The target is a cupin 2 conserved barrel domain-containing protein from the Patescibacteria group, with this sequence: MKLHKKFNHDLPGVHVWGERGEVDIRINFGTFRAGEVFHPDPKHYHNDRTTYFCVLDGMLIVEVEGKEIIVNQDAMLEVSSMEVYRTIGVGGQGCIFVVIGSHNKPSRIVVEN

The starting design is a 71-residue minibinder: MSEEFTEEEKEELLAEKIAEFIDSFDKGFKKLRELKASGNEEDYKKAKKEFRQNMLKKVKELRELLNLLNQ

The predicted pose of the binder on its target:
Amino acid sequence: MKLHKKFNHDLPGVHVWGERGEVDIRINFGTFRAGEVFHPDPKHYHNDRTTYFCVLDGMLIVEVEGKEIIVNQDAMLEVSSMEVYRTIGVGGQGCIFVVIGSHNKPSRIVVEN
Amino acid sequence: MSEEFTEEEKEELLAEKIAEFIDSFDKGFKKLRELKASGNEEDYKKAKKEFRQNMLKKVKELRELLNLLNQ
């Protein structure tokens, strides 16, 4: 077993595991308490990555192809390659969630409004 | 008697669980890519269903760990 420790504060309450070049997947872990501010991602897609949103507690709000999707506890949202998406919020009670990407190479393609 | 975890112990237990995630999902994604490239659609569909079920199981295990660490 190899212990991977990587802590990255891209957003308050979000941690990233999986060092580039050593690990082929990406894991983001987010914890937001009630009343904590969530800053939406810009709209983006990947041409070669599948992205999974798994909610452990609370509610995550994701926009996919212009539609708001509510991801509840014990649910999983799969976003395919070429689908345009962004995380836009958490529920009023907060959210604990995991985002899993099928690879860990830089691949985000930002979409202008 | 309640068991208390230091912040360092909590971080180590979480990191170990994440290492298990990385190993499991990396193998799963490799299998899916290989099956998709092979053109065997039925095997790919079956493997993808199993992968999704395993992912949900692993995510539930993480929730259980987090609940334990907050006691």

The site is a stretch of target β-strands bearing Trp17, Ile27, Phe29, Tyr52, Cys54, Leu56, Val98 and Ile100, bordered by loops that include Asp24, Ile25 and Met76. The binder lays two helices against it. Each round alters the template, meaning the best design so far. All structures and effects on binding come from prediction, so they are presumably reasonable guesses, but none has been measured.

## Round 1: position 59

What does Val59→Met do in the binder's second helix? Computed binding goes up sharply, and this variant becomes the template. Valine touches only the target's Cys54, whereas methionine also reaches Leu56 and Val98. The longer, flexible side chain probably fills hydrophobic space that valine leaves empty.

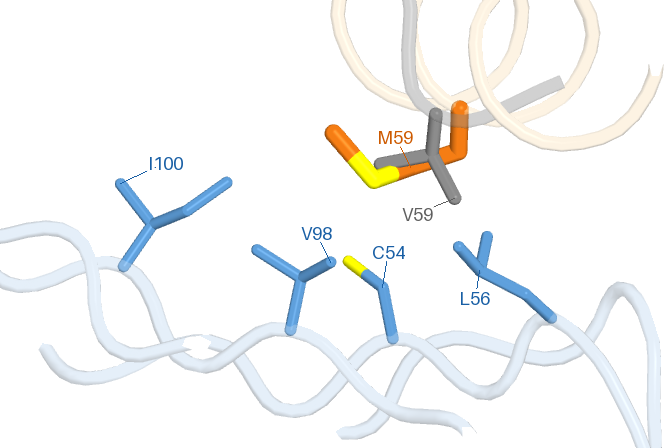
Val59→Met beside target Cys54, Leu56, Val98 and Ile100, with the old side chain gray, the new one orange and target residues blue. Throughout, dashed lines are the polar contacts of just the one model drawn; the description keeps to bonds found in a majority of the models.

## Round 2: position 26

How does the binder fare with Asp26→Ala in its first helix? Predicted affinity is much lower, and the template stays. The aspartate lies near the target's Asp24, so removing it might be expected to relieve repulsion. Yet the variant cannot be placed reliably on the target, and the contacts do not explain why.

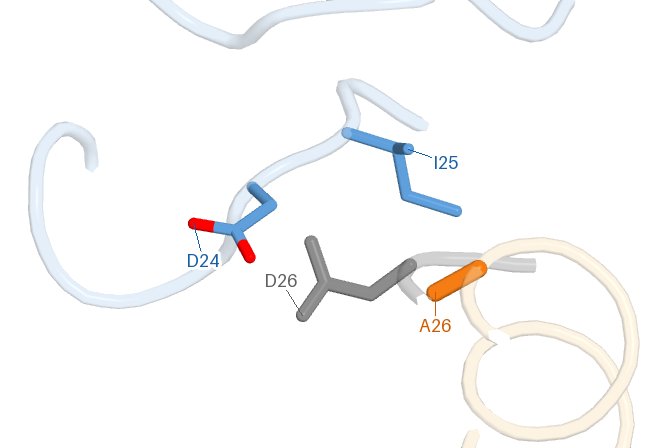
Asp26→Ala near target Asp24 and Ile25.

## Round 3: positions 22 and 55

What follows from Ile22→Val in the first helix together with Met55→Ile in the second? The design is predicted to bind more tightly, and both substitutions carry forward.

Valine keeps isoleucine's contacts with target His4, Val23 and Ile25. Ile55 gives up target Cys54 but still meets Tyr52, Met76 and Ile100, while the binder's Asp26 now rests against target Ile25. Compact, branched side chains may let the helices settle better, though neither substitution can be credited alone.

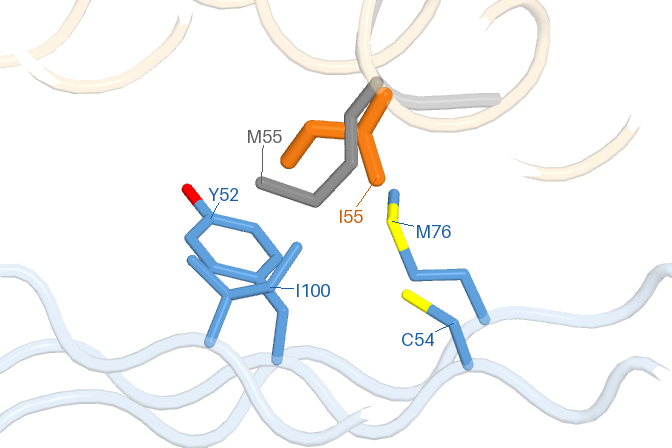
Met55→Ile among target Tyr52, Cys54, Met76 and Ile100.

## Round 4: positions 15 and 29

What happens when the first helix takes Ala15→Met and Phe29→Val? The pair is predicted to impair binding severely and is dropped.

In the template, Ala15 touches target Trp17, and the binder's Phe29 spreads across target Ile25, Tyr52, Ile100, Gly101 and Ser102. The variant has no dependable binding mode. Valine may be too small to replace the ring, methionine may crowd alanine's spot, or both.

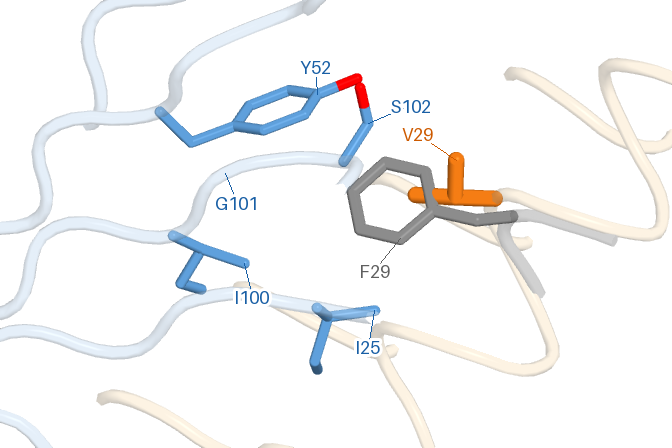
Phe29→Val, with the variant laid onto the earlier design's pose, beside target Ile25, Tyr52, Ile100, Gly101 and Ser102.

## Round 5: positions 51 and 66

How do Phe51→Thr and Leu66→Gln, both in the second helix, compare with the template? The variant underperforms in silico and is set aside.

Phe51 lies against target Tyr52, which threonine only grazes. Leu66 meets target Phe29, whereas glutamine merely brushes that ring, Leu56 and Ile96. The binder's Arg33 gains a hydrogen bond to the backbone of target Ser102, but other packing disappears, including binder Leu14 against target Trp17. Putting polar groups beside hydrophobic surface is a plausible cause, with each substitution's share unknown.

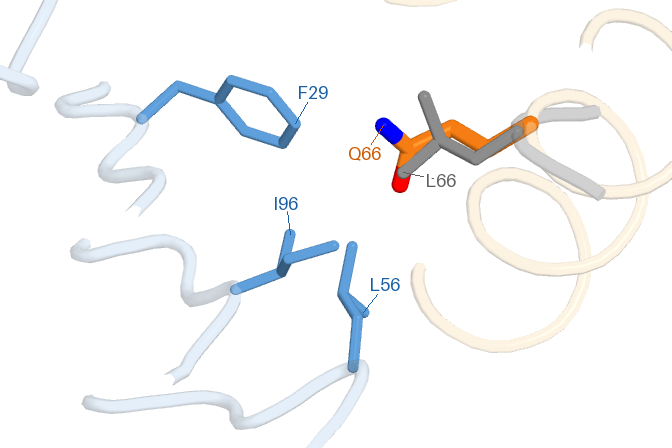
Leu66→Gln near target Phe29, Leu56 and Ile96.

## Round 6: positions 25 and 66

What is the effect of Phe25→Leu in the first helix with Leu66→Val in the second? Computed binding goes down steeply, so the template is unchanged.

The binder's Phe25 covers target Ile25 and Ile100, and its Leu66 reaches target Phe29. Both replacements are hydrophobic but smaller, and the prediction finds no convincing arrangement for the complex. Lost reach at position 66 may contribute, although the pair does not isolate it.

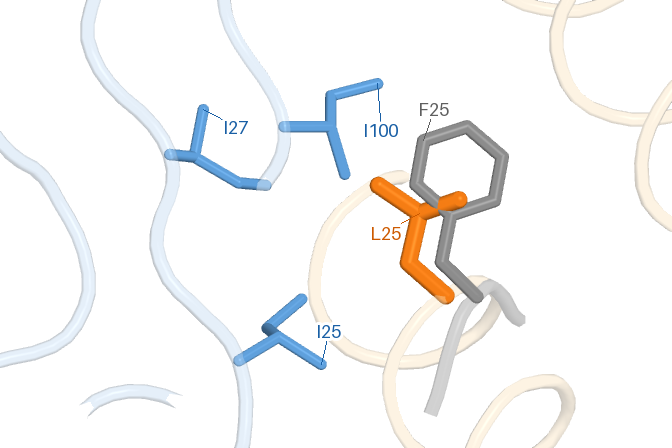
Phe25→Leu beside target Ile25, Ile27 and Ile100.

## Round 7: positions 7, 26, 41 and 51

What comes of Glu7→Phe and Asp26→Ala in the first helix, combined with Glu41→Leu and Phe51→Ile in the second? Predicted affinity is higher, and all four enter the template.

Glu7 has no lasting contact, but phenylalanine settles against target Thr31 and Arg33. Nearby, the binder's Glu11 trades its salt bridge with target Lys6 for a hydrogen bond to His15 and packing against His15 and Thr31. Ala26 keeps target Ile25 without placing a negative charge beside Asp24. Position 41 has no steady contact before or after, and Ile51 only skims target Tyr52.

The new contacts along the first helix may account for the gain, but no substitution is isolated. Asp26→Ala, so costly in round 2, is evidently acceptable in this setting.

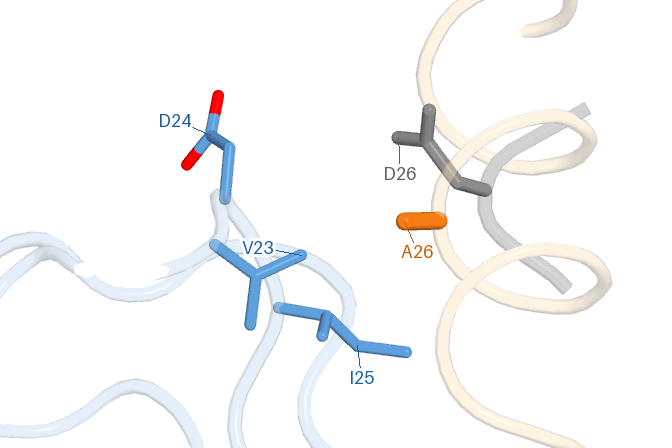
Asp26→Ala beside target Val23, Asp24 and Ile25.

## Round 8: position 63

Does Arg63→Gln in the second helix make a difference? Computed binding is about the same, and the template keeps arginine. Glutamine preserves the hydrogen bonds to the backbone of target Val55 and Gln73 and the contact with Leu56, losing only the packing against Gln73. The positive charge appears dispensable.

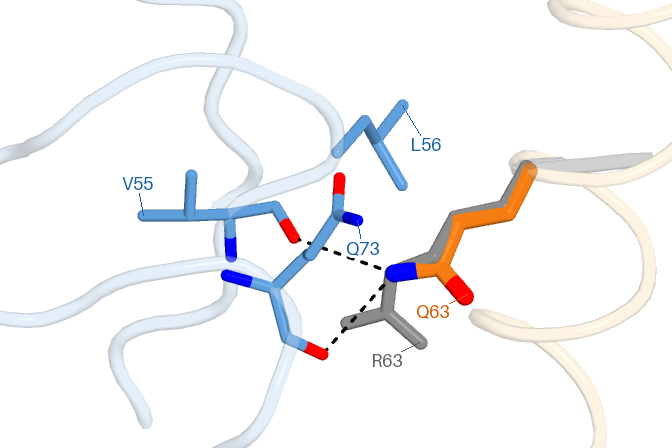
Arg63→Gln beside target Val55, Leu56 and Gln73.

## Round 9: positions 7 and 11

Where do Phe7→Tyr and Glu11→Ile leave the first helix? The variant performs on a par with the template in silico and is not adopted.

Tyrosine holds on to target Arg33 but loses Thr31. Isoleucine retains glutamate's packing against target Phe29 and Thr31, but cannot hydrogen-bond and no longer touches His15. The binder's Leu66 also slips off target Ile96. These losses seem to cost little, or to be offset by a more hydrophobic position 11.

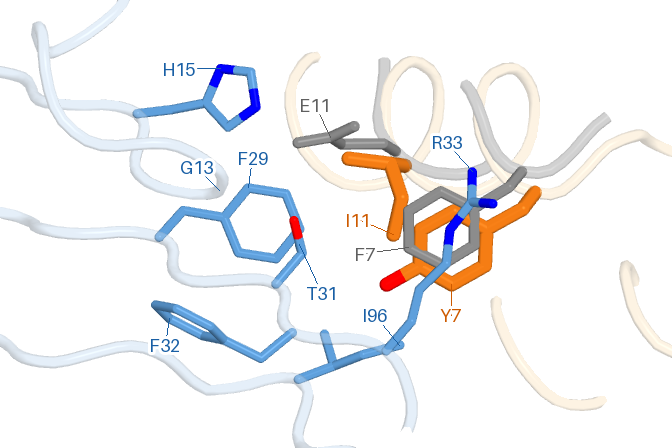
Glu11→Ile and Phe7→Tyr near target His15, Phe29, Thr31 and Arg33.

## Round 10: positions 12 and 18

What do Glu12→Asp and Ile18→Lys do in the first helix? The design is predicted to bind far more weakly, and neither is kept.

Glu12 forms a salt bridge with target Lys6, while the shorter aspartate just grazes Lys2. Ile18 nestles among target Trp17, Ile27 and Phe29, of which lysine keeps only Trp17. The binder shifts, gaining some contacts along its second helix but losing those of its Phe7 and the hydrogen bond from its Glu11. A charge in a hydrophobic patch is a likely culprit, though the broken salt bridge may matter too.

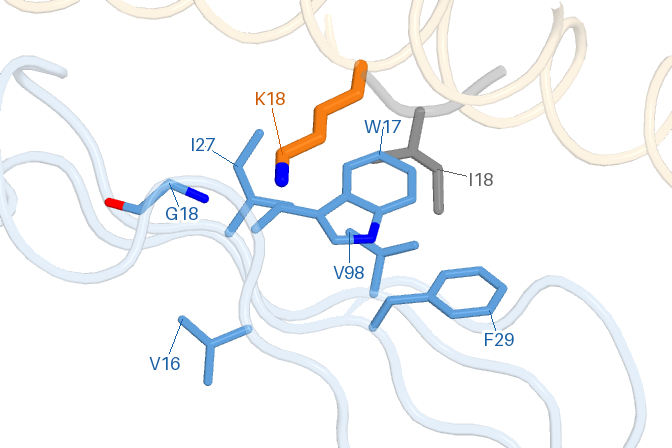
Ile18→Lys near target Trp17, Ile27, Phe29 and Val98.

## Round 11: position 11

How does Glu11→Gln in the first helix turn out? Predicted affinity is essentially unchanged, so glutamate stays. Glutamine keeps the packing against target His15, Phe29 and Thr31 and the hydrogen bond to His15, and adds a bond to Thr31. Together with round 9, this suggests that the position needs neither a charge nor a particular hydrogen bond.

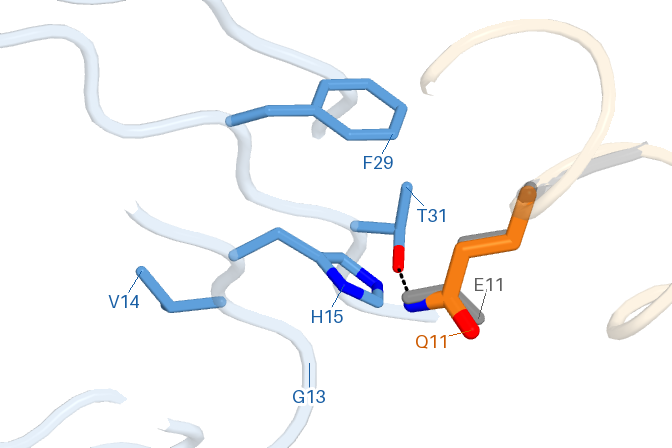
Glu11→Gln beside target His15, Phe29 and Thr31.

## Round 12: positions 14, 18, 26 and 29

What if the first helix receives Leu14→Phe, Ile18→Tyr, Ala26→Gly and Phe29→Arg? Computed binding goes down by a wide margin, and the set is discarded.

In the template, Leu14 touches target Phe29, Ile18 sits in the patch around target Trp17, and Ala26 meets target Ile25. The binder's Phe29 covers target Ile25, Tyr52, Ile100 and Ser102. The variant's placement is too uncertain to read contacts from. Larger rings could crowd the interface, glycine could loosen the helix, and arginine brings charge to a largely nonpolar surface. Any of these might be responsible.

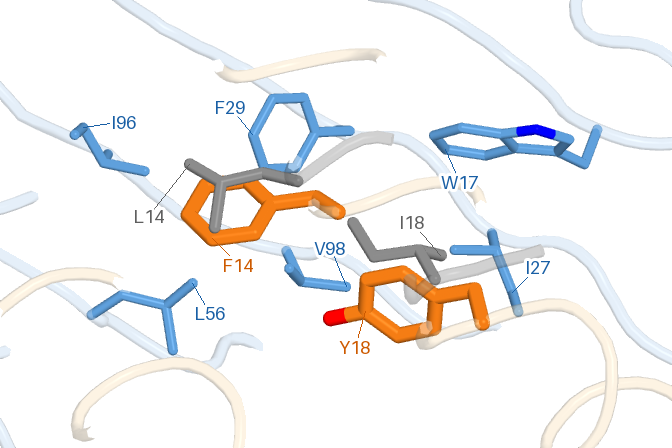
Ile18→Tyr and Leu14→Phe near target Trp17, Ile27, Phe29 and Leu56.

## Round 13: position 23

What does Asp23→Pro bring to the first helix? It is predicted to leave binding roughly where it is, and the template stands. Aspartate both touches and hydrogen-bonds to target His4, while proline only touches it. The bond seems to be worth little. Proline often disrupts helices, but no penalty shows here.

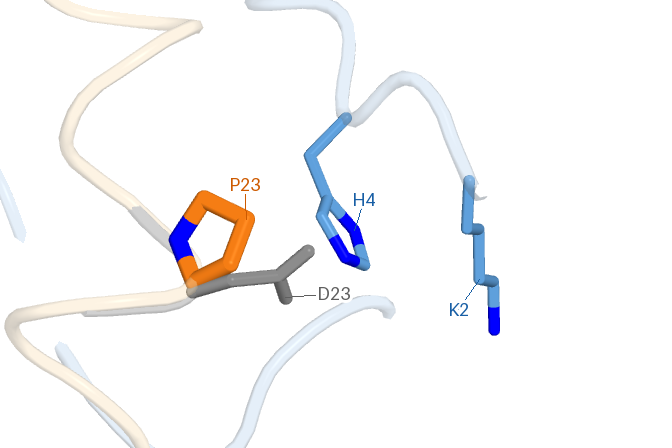
Asp23→Pro near target Lys2 and His4.

## Round 14: positions 19 and 23

And how does Asp23→Pro fare alongside Ala19→Gly in the same helix? Computed binding holds about level, and neither carries forward.

Proline again touches target His4 without a hydrogen bond. Ala19 rests on target Trp17, whereas glycine only brushes Leu3, His4 and Trp17. Binder Ala15 also loses target Lys6, and binder Phe25 loses target Ile25. Since proline alone is neutral, the methyl group at position 19 probably contributes little.

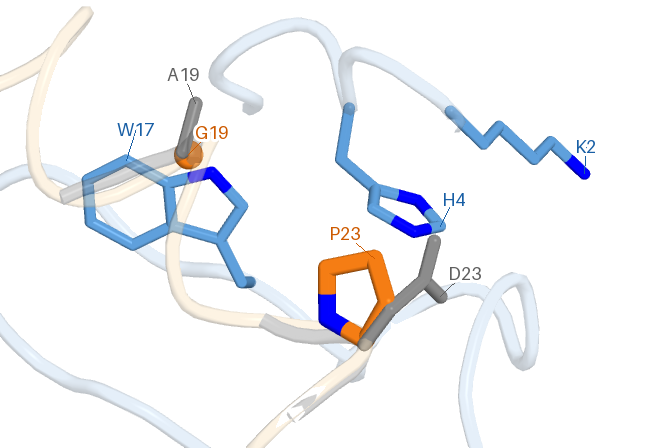
Asp23→Pro and Ala19→Gly near target Lys2, His4 and Trp17.

## Round 15: position 15

What is the result of Ala15→Val in the first helix? Predicted affinity barely moves, and alanine remains. Valine keeps target Lys6 and Phe29 and adds His15 and Trp17, but the binder's Ala19 loses Trp17, so the changes may cancel. A little extra bulk fits here, which leaves open whether round 4's methionine would.

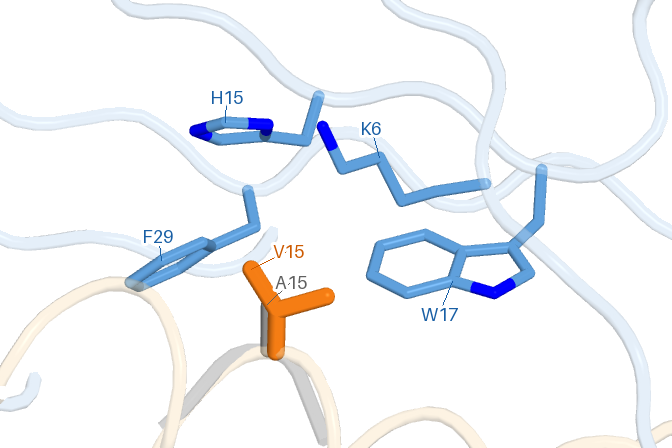
Ala15→Val among target Lys6, His15, Trp17 and Phe29.

## Round 16: positions 25 and 63

How does the binder respond to Phe25→Gln in the first helix and Arg63→Ile in the second? It roughly matches the template in silico, so the template is retained.

Glutamine keeps target Ile25 but loses Ile100. Isoleucine keeps target Leu56 but gives up the packing against Gln73 and the backbone hydrogen bonds to Val55 and Gln73. Neither the ring nor those bonds appear essential here. That points toward Leu66→Val as the trouble in round 6, though the templates differ.

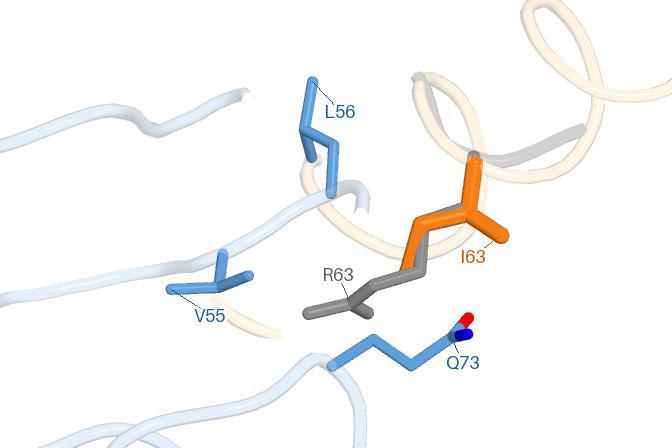
Arg63→Ile beside target Val55, Leu56 and Gln73.

## What the predictions favor

The best design comes from round 7 and is predicted to bind far more tightly than the start, with a confidently modelled interface. It carries Glu7→Phe, Ile22→Val, Asp26→Ala, Glu41→Leu, Phe51→Ile, Met55→Ile and Val59→Met: MSEEFTFEEKEELLAEKIAEFVDSFAKGFKKLRELKASGNLEDYKKAKKEIRQNILKKMKELRELLNLLNQ

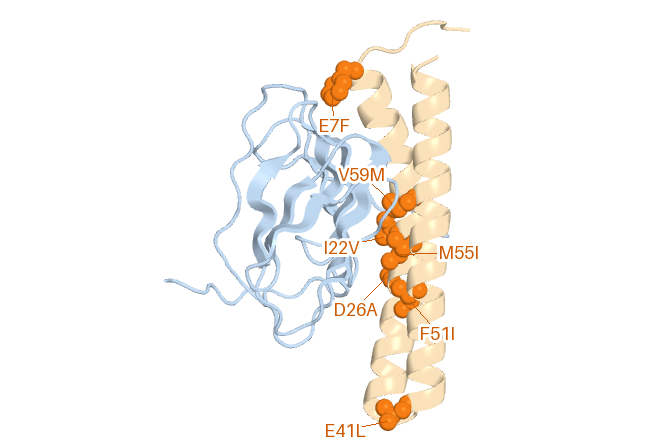
The final complex, with the target pale blue, the binder pale orange and side chains that differ from the start as orange spheres.

The predictions favor hydrophobic side chains sized to the target's strands. The clearest case is binder position 59, where methionine's reach over target Cys54 and Val98 beats valine. Evidence from combined substitutions supports isoleucine at 18 against target Trp17, Ile27 and Phe29, phenylalanine at 29 over target Ile25, Tyr52 and Ile100, and leucine at 66 by target Leu56 and Ile96. Branched residues at binder positions 22 and 55 and an aromatic ring at 7 also suit the site.

Binder positions 11, 15, 19, 23, 25 and 63 accept some variation, and the hydrogen bonds tested add little to computed binding. Alanine at 26 depends on its setting. The changes to avoid, each seen only alongside others, are charge or a bulky ring at 18, a small or charged residue at 29, and a shorter or polar one at 66.